# Editing a minibinder against a Sel1 repeat protein

The target is a Sel1 repeat family protein from a Gammaproteobacteria bacterium: MSAVAAPEQQVTVDLAGLQRNAQAGDRMAQYNLGVLCETGRHGVPMDKAEAVRWYRKSAEQGYENAQYNLGVLYLRGEGVEENREAALHWLGLAADQLNPAAISALEKLGVQKPDPDGE

The starting binder has 77 residues: SPREAFRREAKDGSPQAERLYADAQDLLRQFRETDSPSDKALAKMLASILLDELGKAVGDVAPLRDYKTFIERATAQ

Predicted starting complex, target first:
Amino acid sequence: MSAVAAPEQQVTVDLAGLQRNAQAGDRMAQYNLGVLCETGRHGVPMDKAEAVRWYRKSAEQGYENAQYNLGVLYLRGEGVEENREAALHWLGLAADQLNPAAISALEKLGVQKPDPDGE
Amino acid sequence: SPREAFRREAKDGSPQAERLYADAQDLLRQFRETDSPSDKALAKMLASILLDELGKAVGDVAPLRDYKTFIERATAQ
Repeated sequence: MSAVAAPEQQVTVDLAGLQRNAQAGDRMAQYNLGVLCETGRHGVPMDKAEAVRWYRKSAEQGYENAQYNLGVLYLRGEGVEENREAALHWLGLAADQLNPAAISALEKLGVQKPDPDGE
Repeated sequence: SPREAFRREAKDGSPQAERLYADAQDLLRQFRETDSPSDKALAKMLASILLDELGKAVGDVAPLRDYKTFIERATAQ
């Protein structure tokens, strides 16, 4: 009868929904699930390789922060074998979308004004 | 603004801090853009996780406290 007239509105995180949306191809859900997998909180085991797989799916759909994260993970060899060419590919795509962090990362790597002597 | 000040400080801190800041900014955008209470709760949870990780990376600085205050206000009852 009562439509919860007195109680506080309680909003909980729908982790099952997140997973379903990511599996259905929602690129934002894929990015969010990647973040969660990478940090390993709230009952989700930390699994950096799984995070990379979710970031890749999101990045392939053009999600700029997934492209940025995937690029950084390739630079650092986290969850995936270190690969500078792959890193530059994904960082470049994020920078093409004007992602500020990706632009900064490319500047620090010397892209567009290469400095091969310091390597 | 506190966001701009933190972004500048994060860029001067470490590459890890820059990435965590970029992730937090995206989650704040998601929080503002969704009408779904469950999606808002998810964005808040992920932002809180990232701010904890950022605090481990850069320590307790004023711009980080400003972001923590934002999260608390977004969850205020």

The site is mostly helical. Binder helix 2 meets a polar, aromatic patch around target Tyr31, Asn32, Tyr63 and Asn69. Helix 3 covers hydrophobic target residues Val13, Leu18, Val35 and Leu36, with Arg41 and His42 alongside.

All structures and binding effects here are computed, not measured. Each mutant is made from, and compared with, the best design so far, called the working design.

## 1. p.Asp26Leu/p.Gln30Leu

Is this mutant predicted to bind more strongly?

Prediction: No, it appears to bind far more weakly. Binder Asp26 and Gln30 both hydrogen-bond to target Tyr63, and Gln30 also bonds to target Asn32. Leucine side chains cannot do this, which may explain why the mutant cannot be placed reliably.

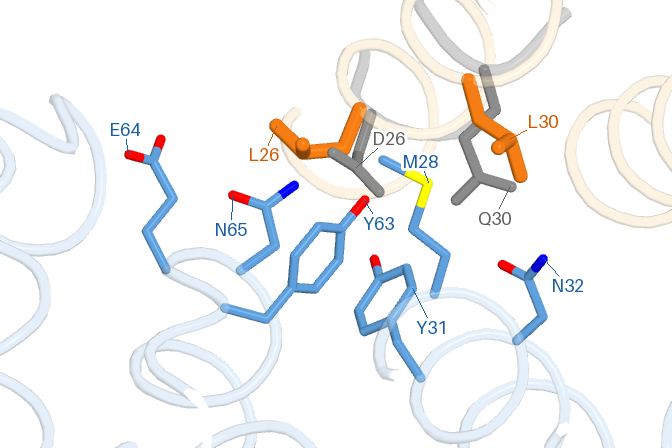
p.Asp26Leu/p.Gln30Leu, with old side chains gray, new ones orange, and target residues including Asn32 and Tyr63 blue. Dashes in these pictures mark polar contacts in a single prediction; the discussion ignores those that don't recur across predictions.

## 2. p.Pro15Ile/p.Asp26Val

Is this mutant expected to be a poorer binder than the working design?

Prediction: No, a better one, and both edits carry forward. In helix 2, Pro15 only grazes target Arg76, whereas Ile15 rests against target Val72. Val26 gives up the hydrogen bond to target Tyr63 but still meets Tyr31 and Asn65. Binder Leu27 gains contact with target Tyr31, while Ala22 loses its backbone bond to target Asn65. Added hydrophobic packing plausibly outweighs the lost bonds.

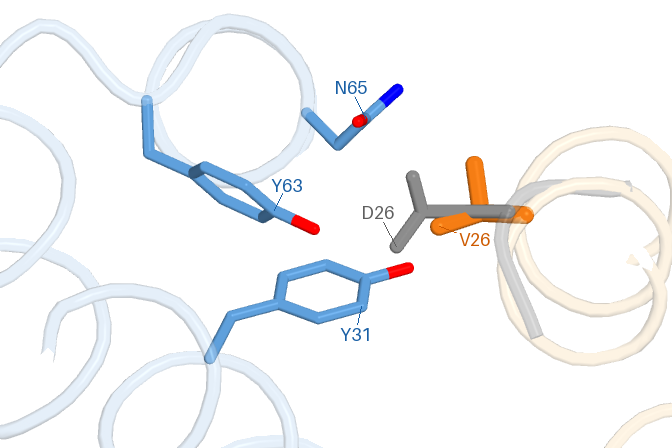
p.Asp26Val beside target Tyr31, Tyr63 and Asn65.

## 3. p.Gln30Leu/p.Leu46Val

What happens to predicted affinity with these edits?

Prediction: It falls sharply, and no trustworthy pose emerges. Leu30 cannot supply glutamine's hydrogen bonds, and Val46 shortens a helix 3 side chain that lay against target Asn32 and Leu36. Suspicion falls on the recurring loss of binder Gln30, though either edit could contribute.

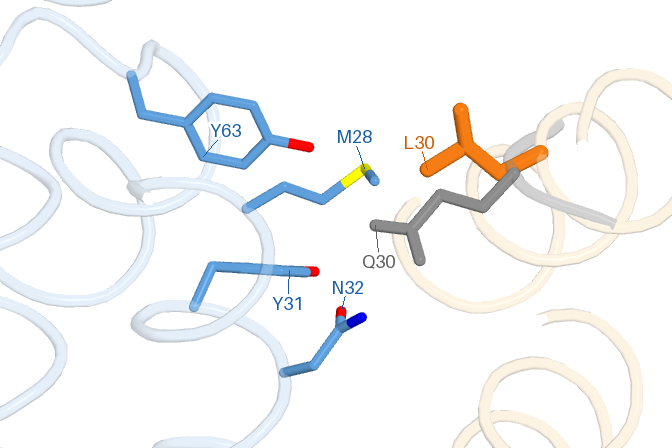
p.Gln30Leu laid onto the earlier design's pose, near target Met28, Asn32 and Tyr63.

## 4. p.Leu27Ile/p.Leu50Phe

Can this mutant be expected to out-bind the working design?

Prediction: No, it falls far short. Binder Ile27 only brushes target Tyr31, where leucine packed, while Phe50 keeps the contact with target Val35. Branching near the backbone or aromatic bulk may fit poorly, despite a new backbone bond from binder Ile15 to target Tyr68.

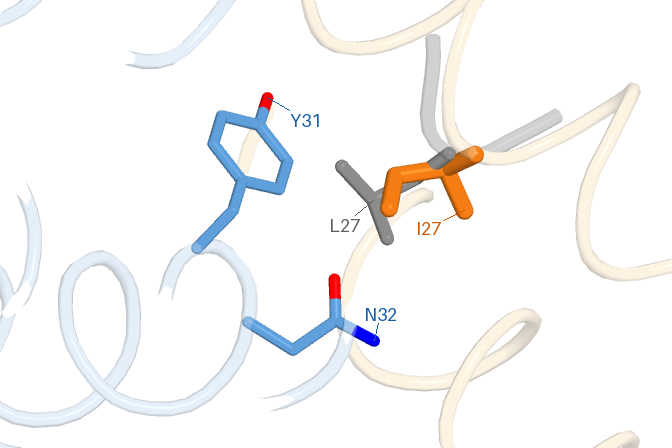
p.Leu27Ile beside target Tyr31 and Asn32.

## 5. p.Met45Ile/p.Ile49Met

Is stronger binding predicted for this helix 3 swap?

Prediction: No, binding appears much weaker. Binder residue 45 loses target Val13, residue 49 loses target His42, and binder Glu53 loses its salt bridge to target Arg41. Both replacements are hydrophobic, so shape and reach seem to matter here.

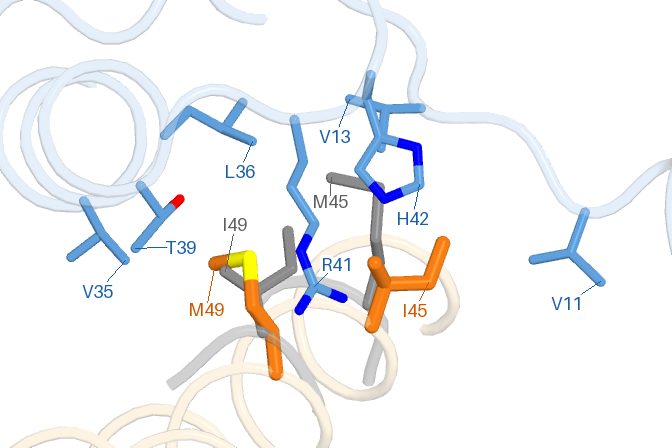
p.Met45Ile/p.Ile49Met among target Val13, Thr39, Arg41 and His42.

## 6. p.Arg19Asn/p.Glu53Asp

Is this mutant modelled as a poorer binder?

Prediction: No, a roughly equivalent one, and it is not kept. The shorter side chains forfeit salt bridges to target Glu38 and Arg41, and binder Gln30 loses its bond to target Tyr63. New hydrogen bonds may compensate: binder Asn19 to target Asn69, and binder Gln16 to target Arg76.

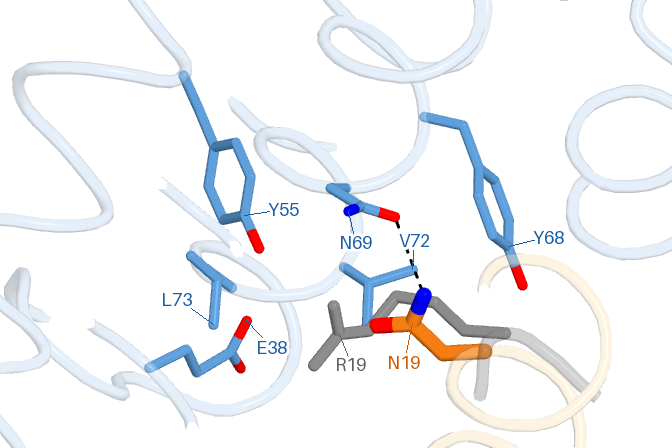
p.Arg19Asn near target Glu38, Tyr68, Asn69 and Val72.

## 7. p.Ser38Phe/p.Met45Tyr

How does computed affinity respond to two aromatic rings in helix 3?

Prediction: It drops steeply. Phe38 gains packing against target Asp14 and Leu18, and Tyr45 adds a hydrogen bond to target His42. However, binder Leu27 and Ile49 lose their respective contacts with target Tyr31 and His42, suggesting that the added bulk disturbs how both helices sit.

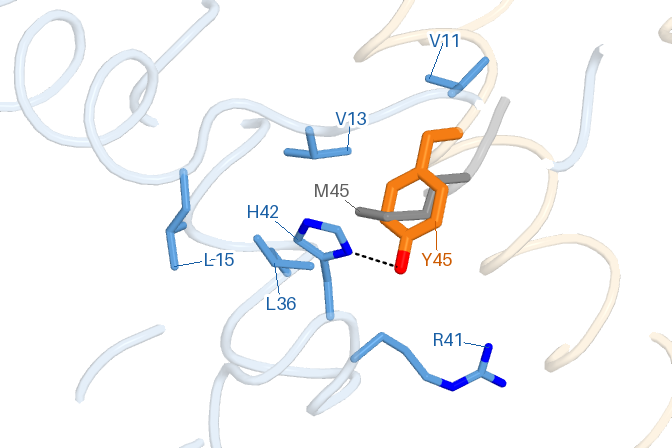
p.Met45Tyr near target Val13, Leu36 and His42.

## 8. p.Glu9Phe/p.Ala22Gly

Can this mutant, as modelled, out-bind the working design?

Prediction: Yes, it can, and both edits are kept. Binder position 9, in helix 1, makes no lasting target contact before or after. Ala22 skims target Tyr68 and Ala101, and Gly22 skims target Asn65. Binder Arg7 comes near the similarly charged target Lys108. These contacts do not explain the gain.

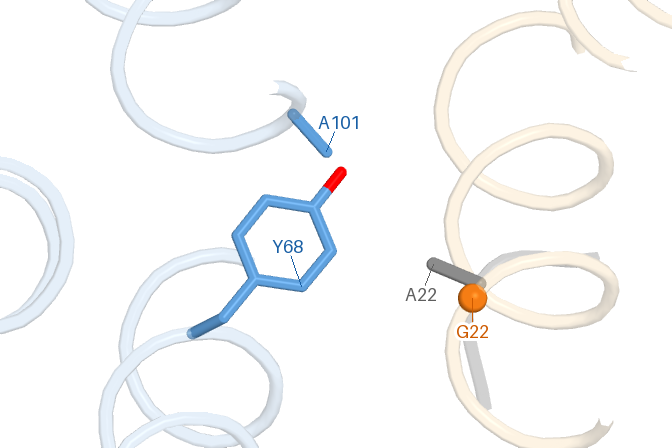
p.Ala22Gly beside target Tyr68 and Ala101.

## 9. p.Ile49Lys/p.Lys56Arg

Is this mutant predicted to bind more tightly?

Prediction: No, it appears to bind more weakly. Lys49 still meets target Thr39 and bonds to the Gly40 backbone, but loses isoleucine's packing against target Arg41 and His42. A positive charge probably suits that neighborhood poorly. Arg56 avoids the old lysine's approach to target Arg41, apparently without enough benefit.

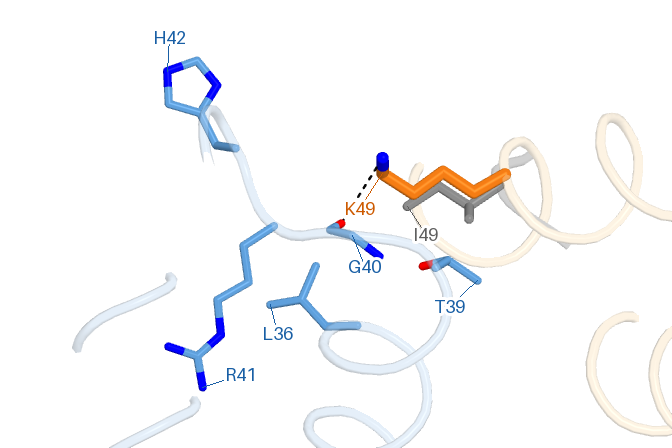
p.Ile49Lys among target Thr39, Gly40, Arg41 and His42.

## 10. p.Arg3Thr/p.Met45Leu

Is a poorer binder expected from these edits?

Prediction: No, about an equal one, so the working design stays. Thr3 gives up only faint contact with target Pro100 and Ala101. Leu45 loses target Leu36 but retains Val13 and His42, so leucine seems an adequate substitute for methionine.

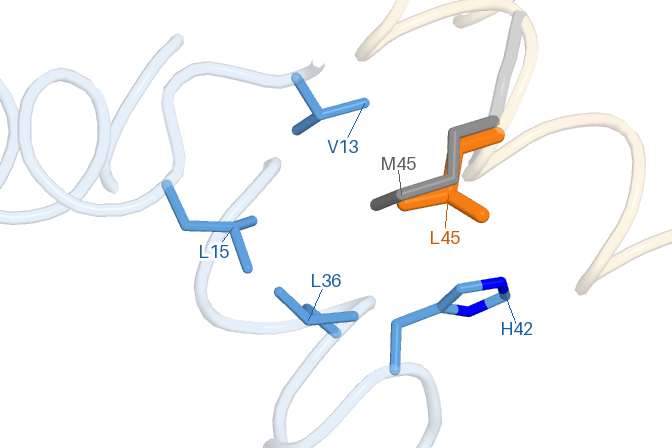
p.Met45Leu near target Val13, Leu36 and His42.

## 11. p.Asp23Trp/p.Gln30Thr

What happens to predicted affinity with these helix 2 edits?

Prediction: It falls a long way, leaving no dependable pose. Binder Asp23 hydrogen-bonds to target Tyr31 and Asn69, where tryptophan is probably too large. Thr30 is polar but may be too short to reach target Asn32 and Tyr63.

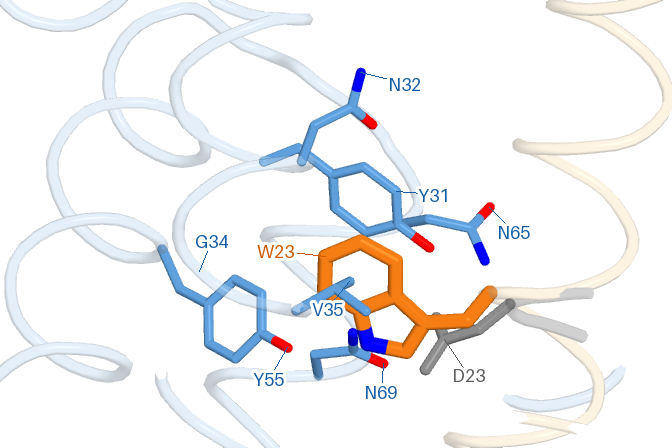
p.Asp23Trp laid onto the earlier design's pose, near target Tyr31, Val35 and Asn69.

## 12. p.Ala10Val/p.Val26Ala

Can this mutant beat the working design in computed binding?

Prediction: Yes, and it becomes the working design. Val10 lightly touches target Lys108, where alanine had no steady contact. Ala26 keeps target Tyr31 but releases Asn65. Binder Lys11 gains a backbone hydrogen bond to target Lys108, while binder Glu18 meets target Ala101 and bonds to Ser104. Closer engagement of this edge of the site may explain the gain.

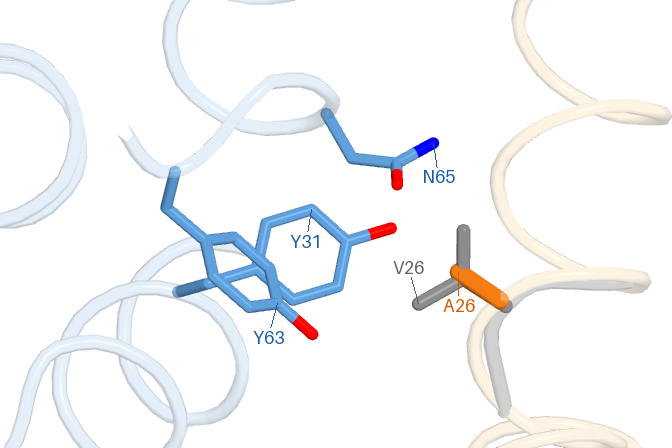
p.Val26Ala beside target Tyr31, Tyr63 and Asn65.

## 13. p.Asp23Asn/p.Lys68Leu

Is this mutant expected to bind more strongly?

Prediction: No, more weakly. Asn23 preserves the hydrogen bonds to target Tyr31 and Asn69, and binder position 68, in helix 4, has no steady target contact in either form. Binder Ile49 loses target His42, but the contacts offer no direct link to either edit.

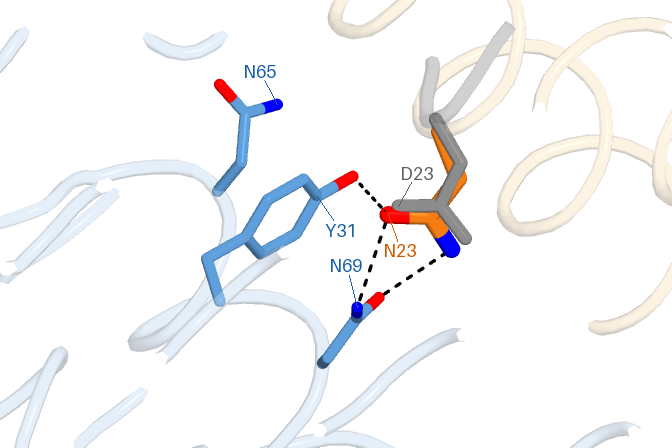
p.Asp23Asn beside target Tyr31, Asn65 and Asn69.

## 14. p.Ala5Arg/p.Asp23Asn

Is this mutant predicted to be a poorer binder?

Prediction: No, a comparable one, and neither edit is kept. Binder position 5 stays off the interface, and Asn23 again bonds to target Tyr31 and Asn69. Aspartate's charge thus seems dispensable. That points to p.Lys68Leu as the previous mutant's liability, unless Arg5 masks a cost here.

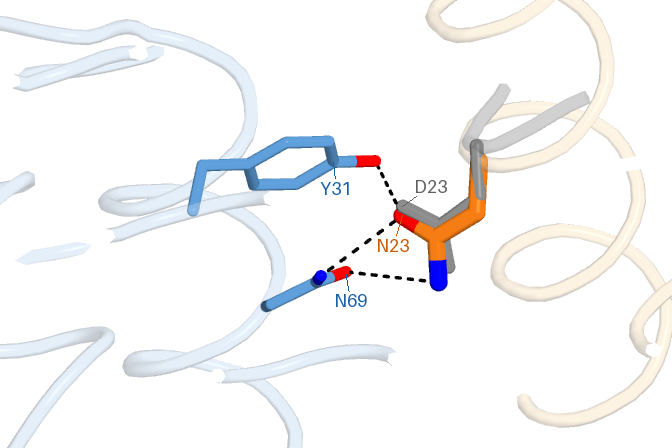
p.Asp23Asn with target Tyr31 and Asn69.

## 15. p.Asp23Ser/p.Ala41Phe

What do these edits do to modelled affinity?

Prediction: It falls. Ser23 retains the bonds to target Tyr31 and Asn69. Phe41 presses against the target loop from Val11 to Val13, which alanine only grazed, while binder Pro37 loses target Val11. The ring may displace existing packing, or serine may bond less well.

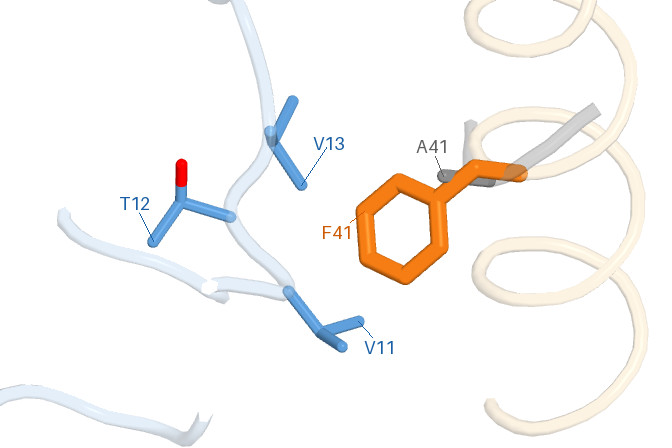
p.Ala41Phe beside target Val11, Thr12 and Val13.

## 16. p.Gln30Ile/p.Leu42Gly

Can this mutant be expected to out-bind the working design?

Prediction: No, it falls far short, with no reliable placement on the target. Ile30 lacks glutamine's hydrogen-bonding amide. Gly42 removes the side chain that covered target Val13 and Leu18, and may also loosen helix 3. Either loss could be responsible.

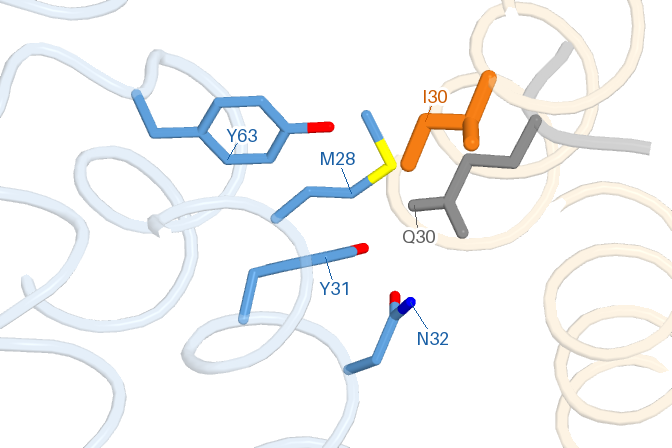
p.Gln30Ile near target Met28, Asn32 and Tyr63.

## 17. p.Gly22Ala/p.Ala26Val

Is stronger binding predicted when these two earlier residues return?

Prediction: No, it appears comparable, and the working design stands. Ala22 makes only glancing contacts, and Val26 regains target Asn65. This mutant differs from mutant 2 only by binder Phe9 and Val10, suggesting that those helix 1 edits account for much of the predicted gain since then.

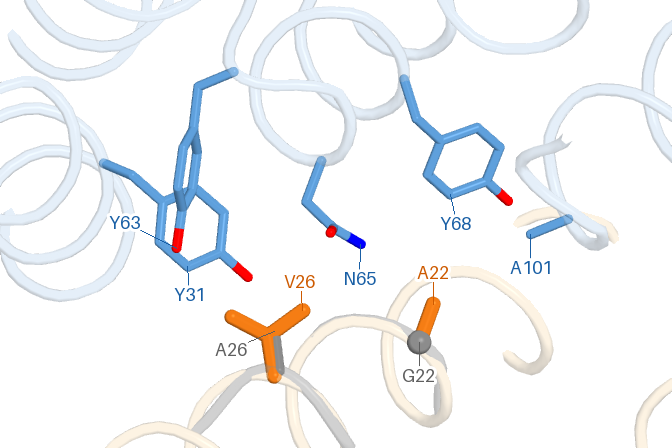
p.Gly22Ala/p.Ala26Val near target Tyr31, Asn65, Tyr68 and Ala101.

## 18. p.Asp23Glu/p.Arg29Leu

Is this mutant computed to be a poorer binder?

Prediction: Yes, a far poorer one. The longer Glu23 trades its bond to target Tyr31 for one to Tyr55 and approaches target Glu38, so charge repulsion is a plausible cause. Leu29 loses only a faint contact with target Asn65, though it may also contribute.

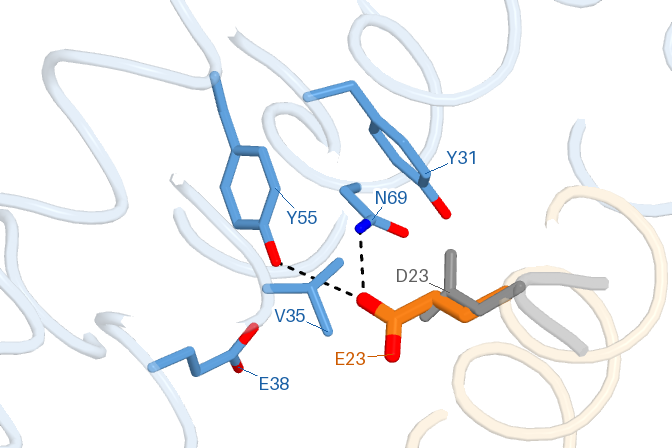
p.Asp23Glu among target Tyr31, Glu38, Tyr55 and Asn69.

## What this target wants

The best design is mutant 12, predicted to bind far better than the start. It carries p.Glu9Phe/p.Ala10Val/p.Pro15Ile/p.Ala22Gly/p.Asp26Ala.

Its sequence is: SPREAFRRFVKDGSIQAERLYGDAQALLRQFRETDSPSDKALAKMLASILLDELGKAVGDVAPLRDYKTFIERATAQ

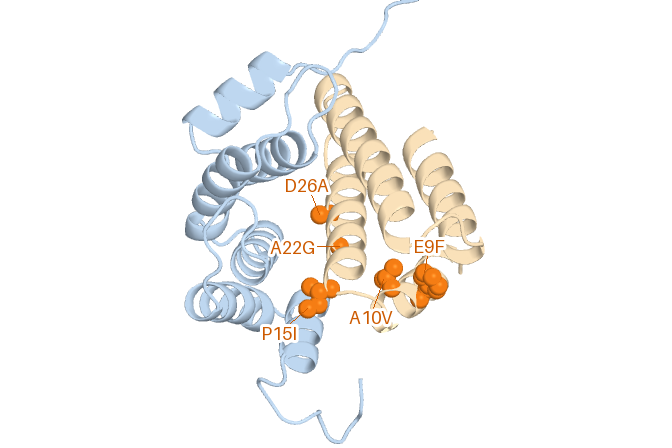
The whole final complex, with the target pale blue, the binder pale orange, and side chains that differ from the start as orange spheres.

On binder helix 2, the predictions favor polar side chains of suitable length. Gln30 bridges target Asn32 and Tyr63, and every mutant replacing it fares far worse, though always with a second edit. Position 23 suits aspartate or asparagine, bonding to target Tyr31 and Asn69. Around these, the binder does well with Ile15, Leu27, glycine or alanine at 22, and alanine or valine at 26.

On helix 3, they favor aliphatic packing from Leu42, methionine or leucine at 45, Leu46, Ile49 and Leu50. On helix 1, they favor hydrophobic Phe9 and Val10, probably through indirect effects. The salt bridges from binder Arg19 and Glu53 appear replaceable.

Because edits come in pairs, individual blame is tentative. Still, the predictions favor avoiding glutamate or tryptophan at binder position 23, lysine at 49, shorter side chains at 42 or 46, and new aromatic rings along helix 3.